Target sequence, a DUF306 domain-containing protein from Pseudomonadota: MAAAPDPAVLGAWRIEQARSEPLLDRSAARVDFGPDGQLAGNGSCNTLRGRYTLSGNTLKIGPIVTTRMACATPTMEQEDRVLTALERAATARVPPHGFLTLADADGAVLLRASRIGAKP

Starting binder, a 91-residue minibinder: SRFERFFNELADVLREIPKKIESKSPTWYVAIAVFGEILLAREPKDVLEALLSSRPFAKLLSKYGYSDKNVVMAETFDEAIRKAEEILKRQ

Folding the sequences together gives this model.
Amino acid sequence: MAAAPDPAVLGAWRIEQARSEPLLDRSAARVDFGPDGQLAGNGSCNTLRGRYTLSGNTLKIGPIVTTRMACATPTMEQEDRVLTALERAATARVPPHGFLTLADADGAVLLRASRIGAKP
Amino acid sequence: SRFERFFNELADVLREIPKKIESKSPTWYVAIAVFGEILLAREPKDVLEALLSSRPFAKLLSKYGYSDKNVVMAETFDEAIRKAEEILKRQ
């Protein structure tokens, strides 16, 4: 039986890859997993908010609401990949190398992120 | 700010609706024109219909002085945004 993950998923993460595509250099894309189940962040252009639950490694993200700014087309396409990854995410892991990995129900990697600042 | 509180409360309302509905309907968009801003959500059409008819959503809008006249539902992103922008231009 897998142990419950430690609180390593909590806190702020800079998104490095979404849907197998590395993000544009120094993008604004990030997610913050709050201890109260609040998901916050930026999809690359637009601020996002949602809710999540995490039980063991099983992650469920509810609907995501965003603001409506227009950015350059590559940024908007990247934002769509980030949002799609969050929408499909089914598991969350922080392996020994320290990257947050979100995967779908089949185990396919959807998103990788590096921690911003200190672990909470 | 009142906008940030609304934004966070909206996410809570949306989360509760999808947990009760599993859907194969096509993805549609809801745009909410409030506080001079446009907020977007995308979900299966029947989930969005459930949201728009829900009492918690109506109460949230009313709490901040808004109503269903501030909300549009559309099949495409561009249509949802266009309609929401028209609402903002009127007030």

The site on the target ran along two strand segments, Thr47 to Arg51 and Val65 to Thr67, with loop residues Pro63, Ile64 and Arg68 flanking the second. Nearby were the helical residues Asp80, Thr84 and Glu87. The binder laid its first helix across the strands, paired its second strand with the target's backbone at Thr66 and Arg68, and met Arg68 with its fourth helix. All structures and outcomes here were computed, and none was measured experimentally.

The first round put valine in place of Ala11, and the binder was predicted to bind far more readily. From the first helix, alanine had touched the target's Arg49 and Gly50. Valine kept both and reached Arg51 and Val65, although the binder's Phe7 lost touch with target Leu48. The branched side chain probably filled space that a methyl group left empty. This variant became the working design.

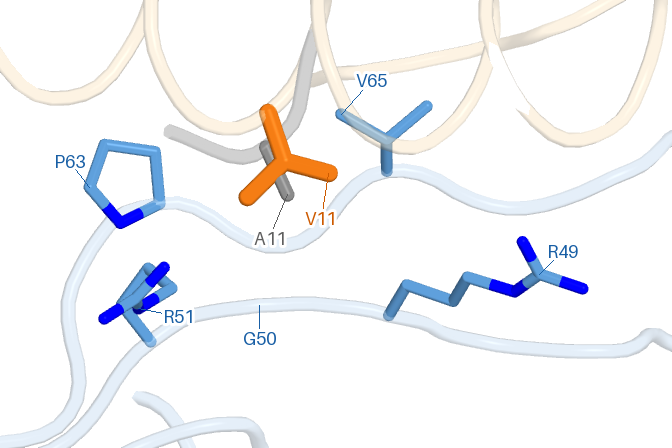
Valine (orange) in place of Ala11 (gray), with target Arg49, Gly50, Arg51, Pro63 and Val65 in blue. These views use one predicted model apiece and draw its polar contacts as dashes; some don't hold up in repeat predictions, and the text doesn't count them.

Glycine in place of Arg42, on the binder's second strand, made for a far worse predicted binder. Arginine had formed salt bridges with the target's Asp80 and Glu87 and a hydrogen bond to Thr84. The glycine variant could not be placed reliably on the target. Removing the positive partner of that acidic patch was the likely cause, and glycine may also have loosened the strand.

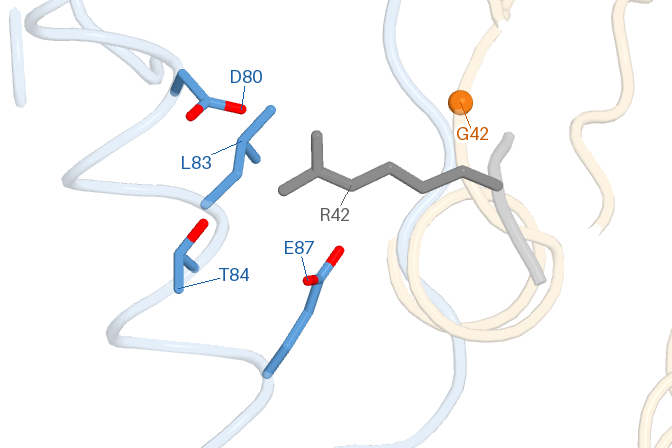
Glycine in place of Arg42, laid onto the earlier design's pose, with target Asp80, Leu83, Thr84 and Glu87.

Phenylalanine in place of Leu10 hurt predicted binding. Both side chains reached from the first helix to the target's Val65. Elsewhere, binder Ala41 gained contact with Val65, while binder Val11 lost the target's Arg51. The larger ring may have nudged the helix, but these contacts did not clearly explain the result.

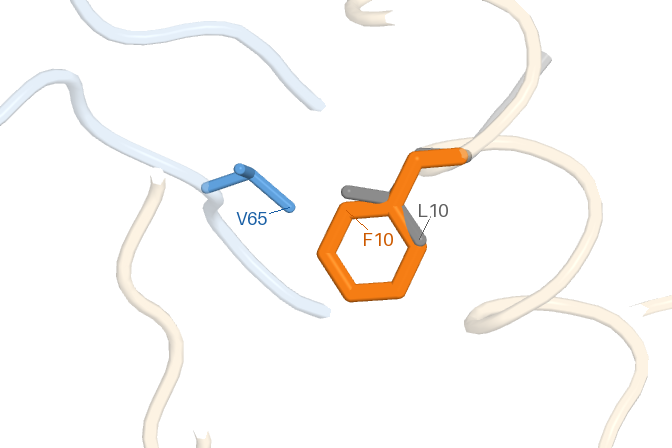
Phenylalanine in place of Leu10, beside target Val65.

With leucine in place of Glu43, on the second strand, the binder was expected to bind about as before. Either residue rested against the target's Pro63, which suggested that this contact needed only the carbon portion of a side chain, with no particular charge. The working design kept glutamate.

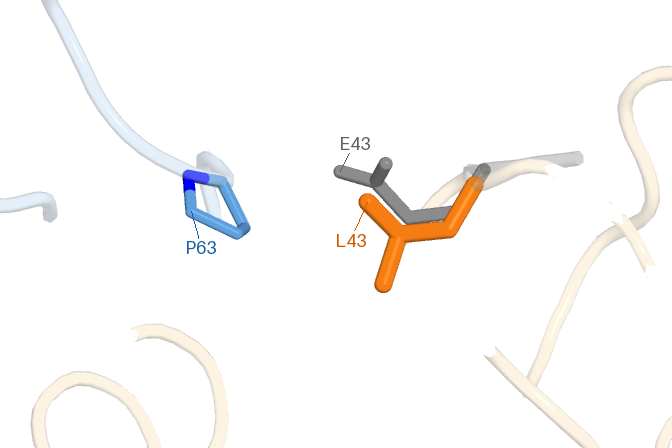
Leucine in place of Glu43, beside target Pro63.

Threonine in place of Phe7 made for a much poorer binder in the prediction. The ring, on the first helix, had spanned the target's Thr47, Arg49, Val65, Thr66 and Thr67, whereas threonine reached only Arg49 and Val65. Binder Phe3 settled onto Thr67, but binder Asn8 lost its hydrogen bond to Arg49, and binder Glu43 left Pro63. A short polar side chain apparently could not cover both target strands as the ring had.

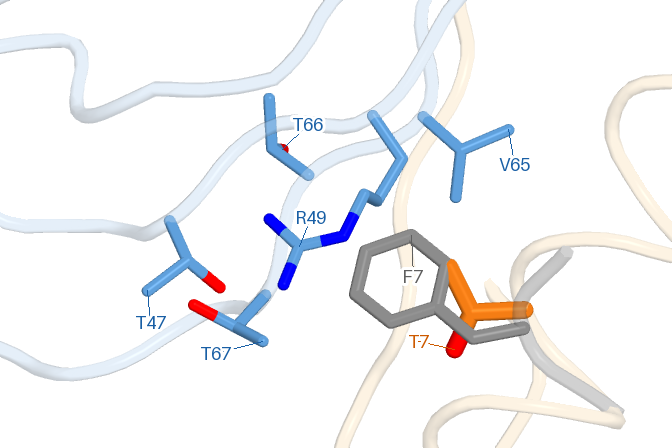
Threonine in place of Phe7, with target Thr47, Arg49, Val65, Thr66 and Thr67.

Histidine in place of Ile38 hurt computed binding badly. This second-strand position kept both its backbone hydrogen bond and its packing with the target's Arg68, so the local contacts offered no explanation. The visible losses were on the first helix, where Asn8 no longer hydrogen-bonded to target Arg49 and Asp12 no longer paired with target Arg51. Isoleucine favors strands, and it may have supported the binder's shape better than the more polar histidine.

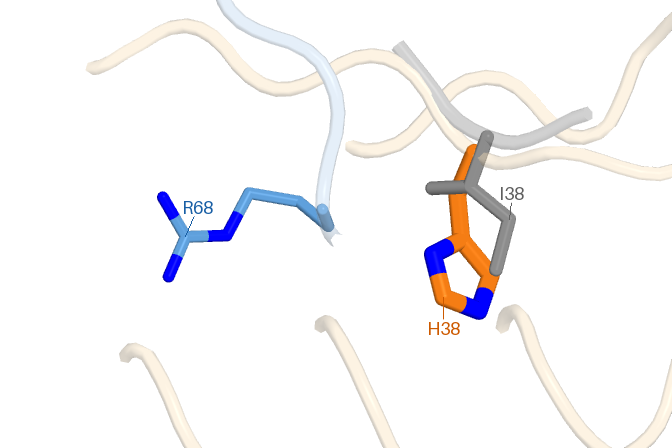
Histidine in place of Ile38, beside target Arg68.

With threonine in place of Leu39, the binder was predicted to bind far less readily. Leucine had lain against the target's Val65 and Thr67, and the variant had no dependable bound arrangement. Since threonine generally suits strands, the loss of hydrophobic bulk seemed the likelier cause.

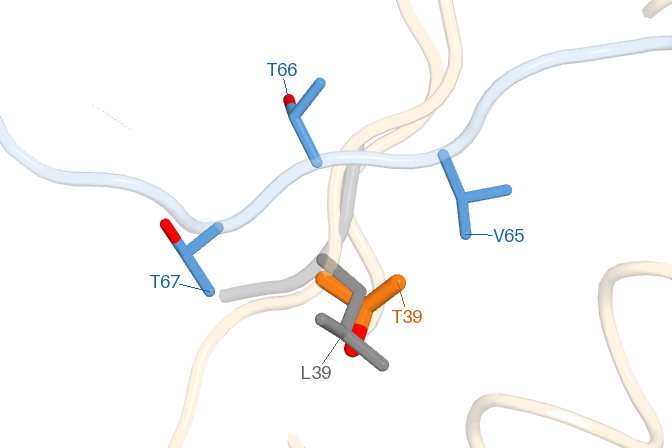
Threonine in place of Leu39, with target Val65, Thr66 and Thr67.

The next round combined tryptophan in place of Phe3 with alanine in place of Pro18, which made for a better predicted binder. In the working design, Phe3 had only grazed the target's Thr67, and Pro18 had held no consistent contact. Tryptophan now sat against Thr67 and alanine against the target's Pro63, while binder Arg15 no longer held its charge close to target Arg51. A larger ring could have extended the helix's reach, and removing proline could have made the helix more regular. Neither mutation was tested alone, and both were carried forward.

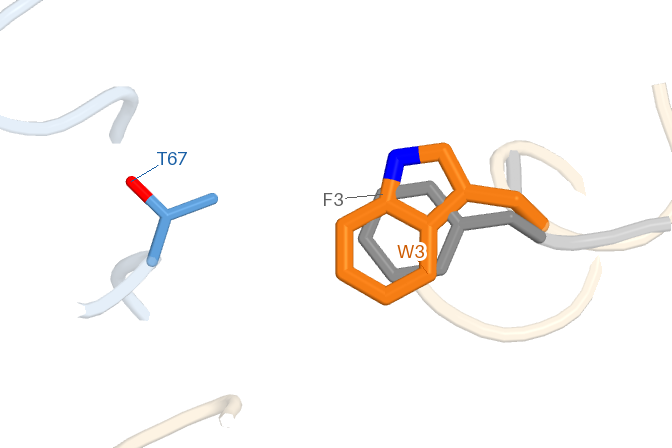
Tryptophan in place of Phe3, beside target Thr67.

Lysine in place of Arg42, together with glutamine in place of Glu85, hurt modelled binding. Lysine kept the salt bridge to the target's Glu87 but lost Asp80 and Thr84, plausibly because its single amine could not reach as many partners as arginine's broad guanidinium group. On the fourth helix, glutamine gave up the salt bridge that Glu85 had made with target Arg68. Either loss could have contributed.

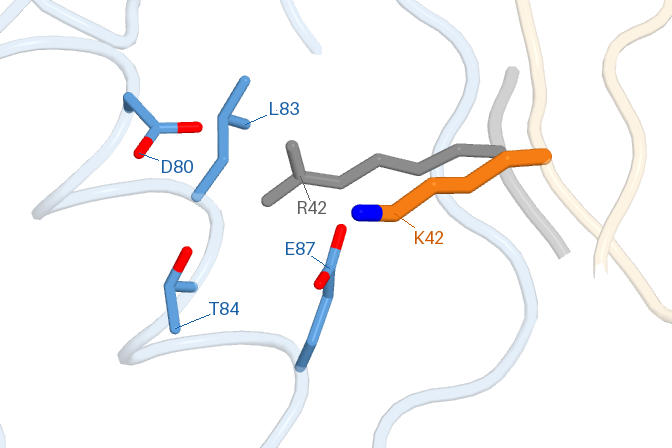
Lysine in place of Arg42, with target Asp80, Leu83, Thr84 and Glu87.

Given tyrosine in place of Leu14, the binder was expected to bind much less readily. Leucine had met the target's Pro63 from the first helix, and the tyrosine variant yielded no trustworthy placement. The long, rigid side chain with its polar tip may not have fitted the space that leucine occupied.

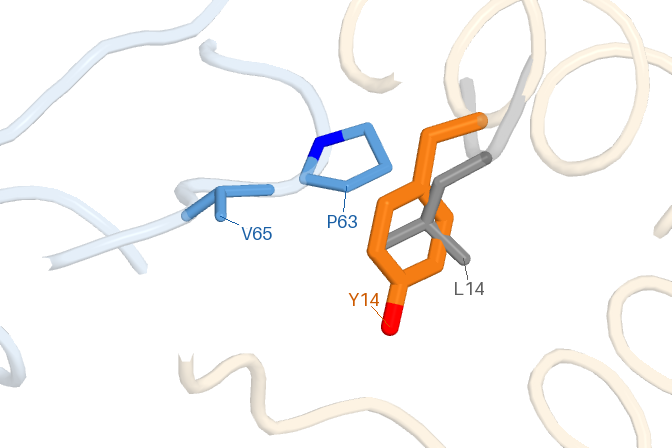
Tyrosine in place of Leu14, with target Pro63 and Val65.

Isoleucine in place of Ala41 made for a far worse computed binder. Both residues touched the target's Val65 from the second strand, but binder Arg15 lost contact with target Pro63 and again came near the like-charged Arg51. The extra bulk probably crowded a tight spot and shifted the neighboring helix.

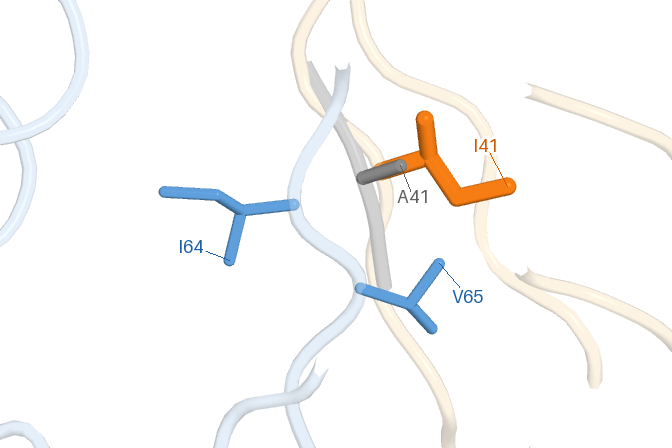
Isoleucine in place of Ala41, with target Ile64 and Val65.

Methionine in place of Phe7, along with serine in place of Arg15, was roughly neutral for predicted binding. Methionine held the target's Arg49, Val65 and Thr66 but not Thr47 or Thr67. Serine only brushed target Arg51 and Pro63, where arginine had packed, and binder Asn8 lost its hydrogen bond to Arg49. Long, nonpolar methionine may have replaced the ring better than threonine did, or one mutation may have offset the other. Neither was kept.

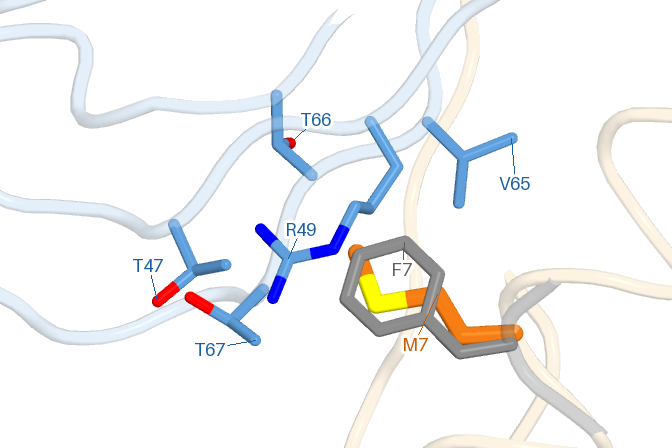
Methionine in place of Phe7, with target Thr47, Arg49, Val65, Thr66 and Thr67.

With tyrosine in place of both Asn8 and Ala18, the binder was modelled as binding far less readily. Asparagine had hydrogen-bonded to the target's Arg49, and alanine had touched its Pro63. The variant's position on the target was too uncertain to show new contacts. Crowding along the first helix was a plausible cause, though it could not be assigned to either ring.

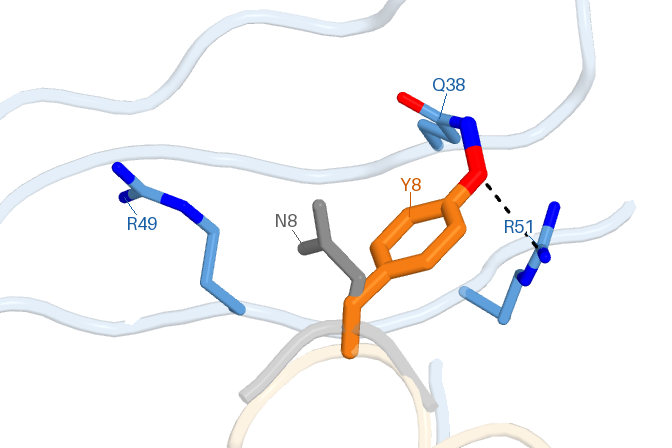
Tyrosine in place of Asn8, with target Gln38, Arg49 and Arg51.

Serine in place of Ala41, paired with leucine in place of Ile81, weakened predicted binding. Serine stayed against the target's Val65 and added a hydrogen bond to the backbone of Ile64. Leucine, on the fourth helix, kept the contact with target Arg68, while binder Ala18 came away from Pro63. The new bond may not have repaid the cost of burying a hydroxyl, or leucine's different shape may have been responsible.

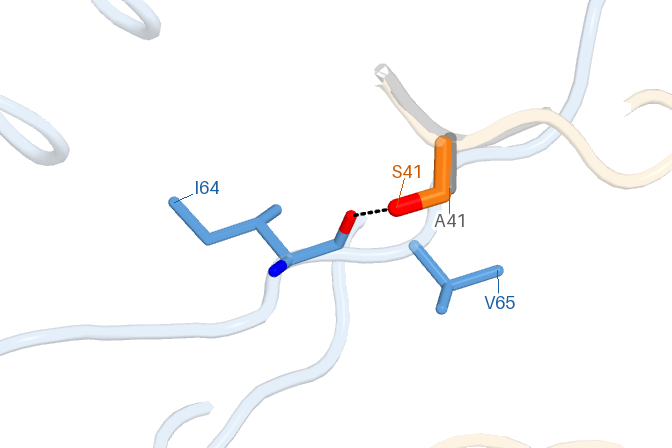
Serine in place of Ala41, with target Ile64 and Val65.

Leucine in place of Glu43, tried again now that the working design carried Trp3 and Ala18, made for an essentially unchanged predicted binder. Both residues again lay against the target's Pro63, so a more hydrophobic side chain seemed to add little there. Glutamate stayed.

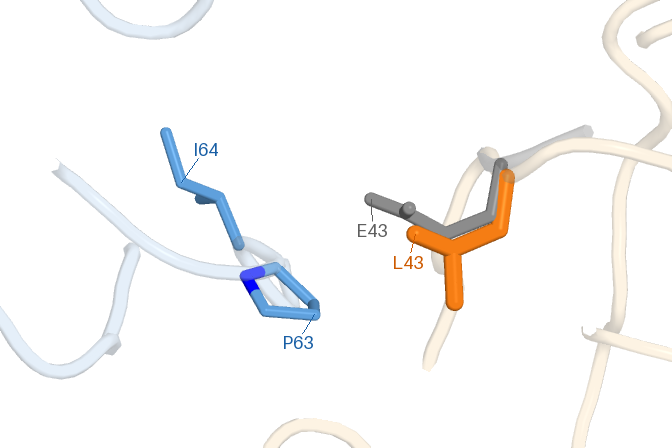
Leucine in place of Glu43, with target Pro63 and Ile64.

Threonine in place of Arg15 helped predicted binding and was kept. Like arginine, it touched the target's Arg51 and Pro63, although binder Asp12 lost its salt bridge to Arg51. A compact, neutral residue may have suited a spot beside a positive charge. However, the two arginines' charges were no longer close in the working design, so the contacts did not settle the reason.

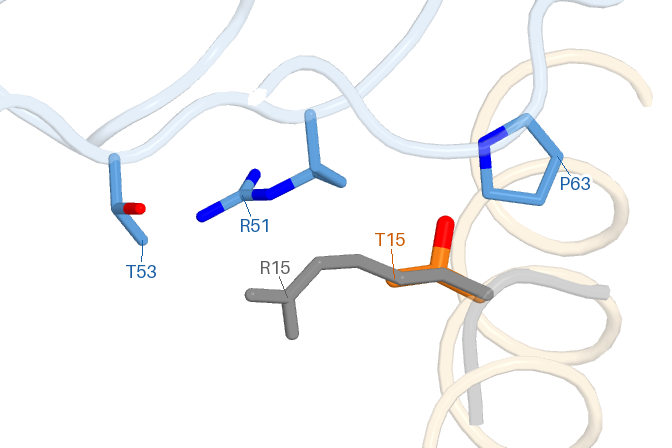
Threonine in place of Arg15, with target Arg51, Thr53 and Pro63.

The best design overall carried Trp3, Val11, Thr15 and Ala18. It had a confidently modelled interface and was predicted to bind far better than the start.

Its sequence: SRWERFFNELVDVLTEIAKKIESKSPTWYVAIAVFGEILLAREPKDVLEALLSSRPFAKLLSKYGYSDKNVVMAETFDEAIRKAEEILKRQ

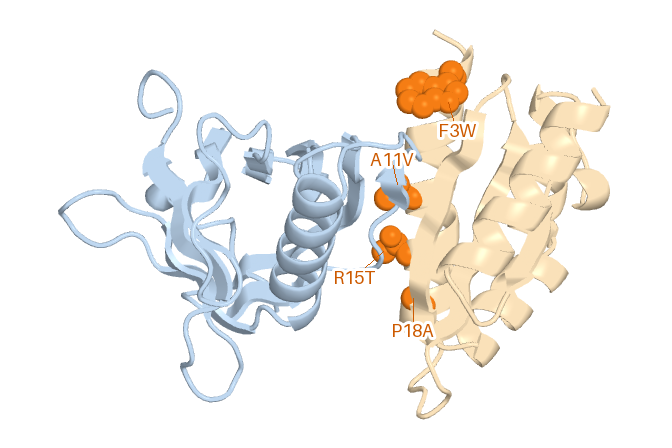
The whole final complex, with the target in pale blue, the binder in pale orange and side chains that differ from the start as orange spheres.

Against this target, the predictions favored a first helix with closely fitted, mostly nonpolar side chains. That meant a large hydrophobic residue at binder position 7 spanning the target's strands, valine at 11, and leucines at 10 and 14 against target Val65 and Pro63. Threonine was preferred to arginine at 15, and Trp3 and Ala18 were favored as a pair.

On the binder's second strand, they favored backbone pairing with target Thr66 and Arg68, hydrophobic Ile38 and Leu39, a small alanine at 41, and arginine at 42 to engage the target's Asp80, Thr84 and Glu87. Position 43 accepted glutamate or leucine. The changes to avoid, by these predictions, were aromatic rings at 10 or 14, added bulk at 41, polar replacements like those tried at 7, 38 and 39, and the loss of Arg42.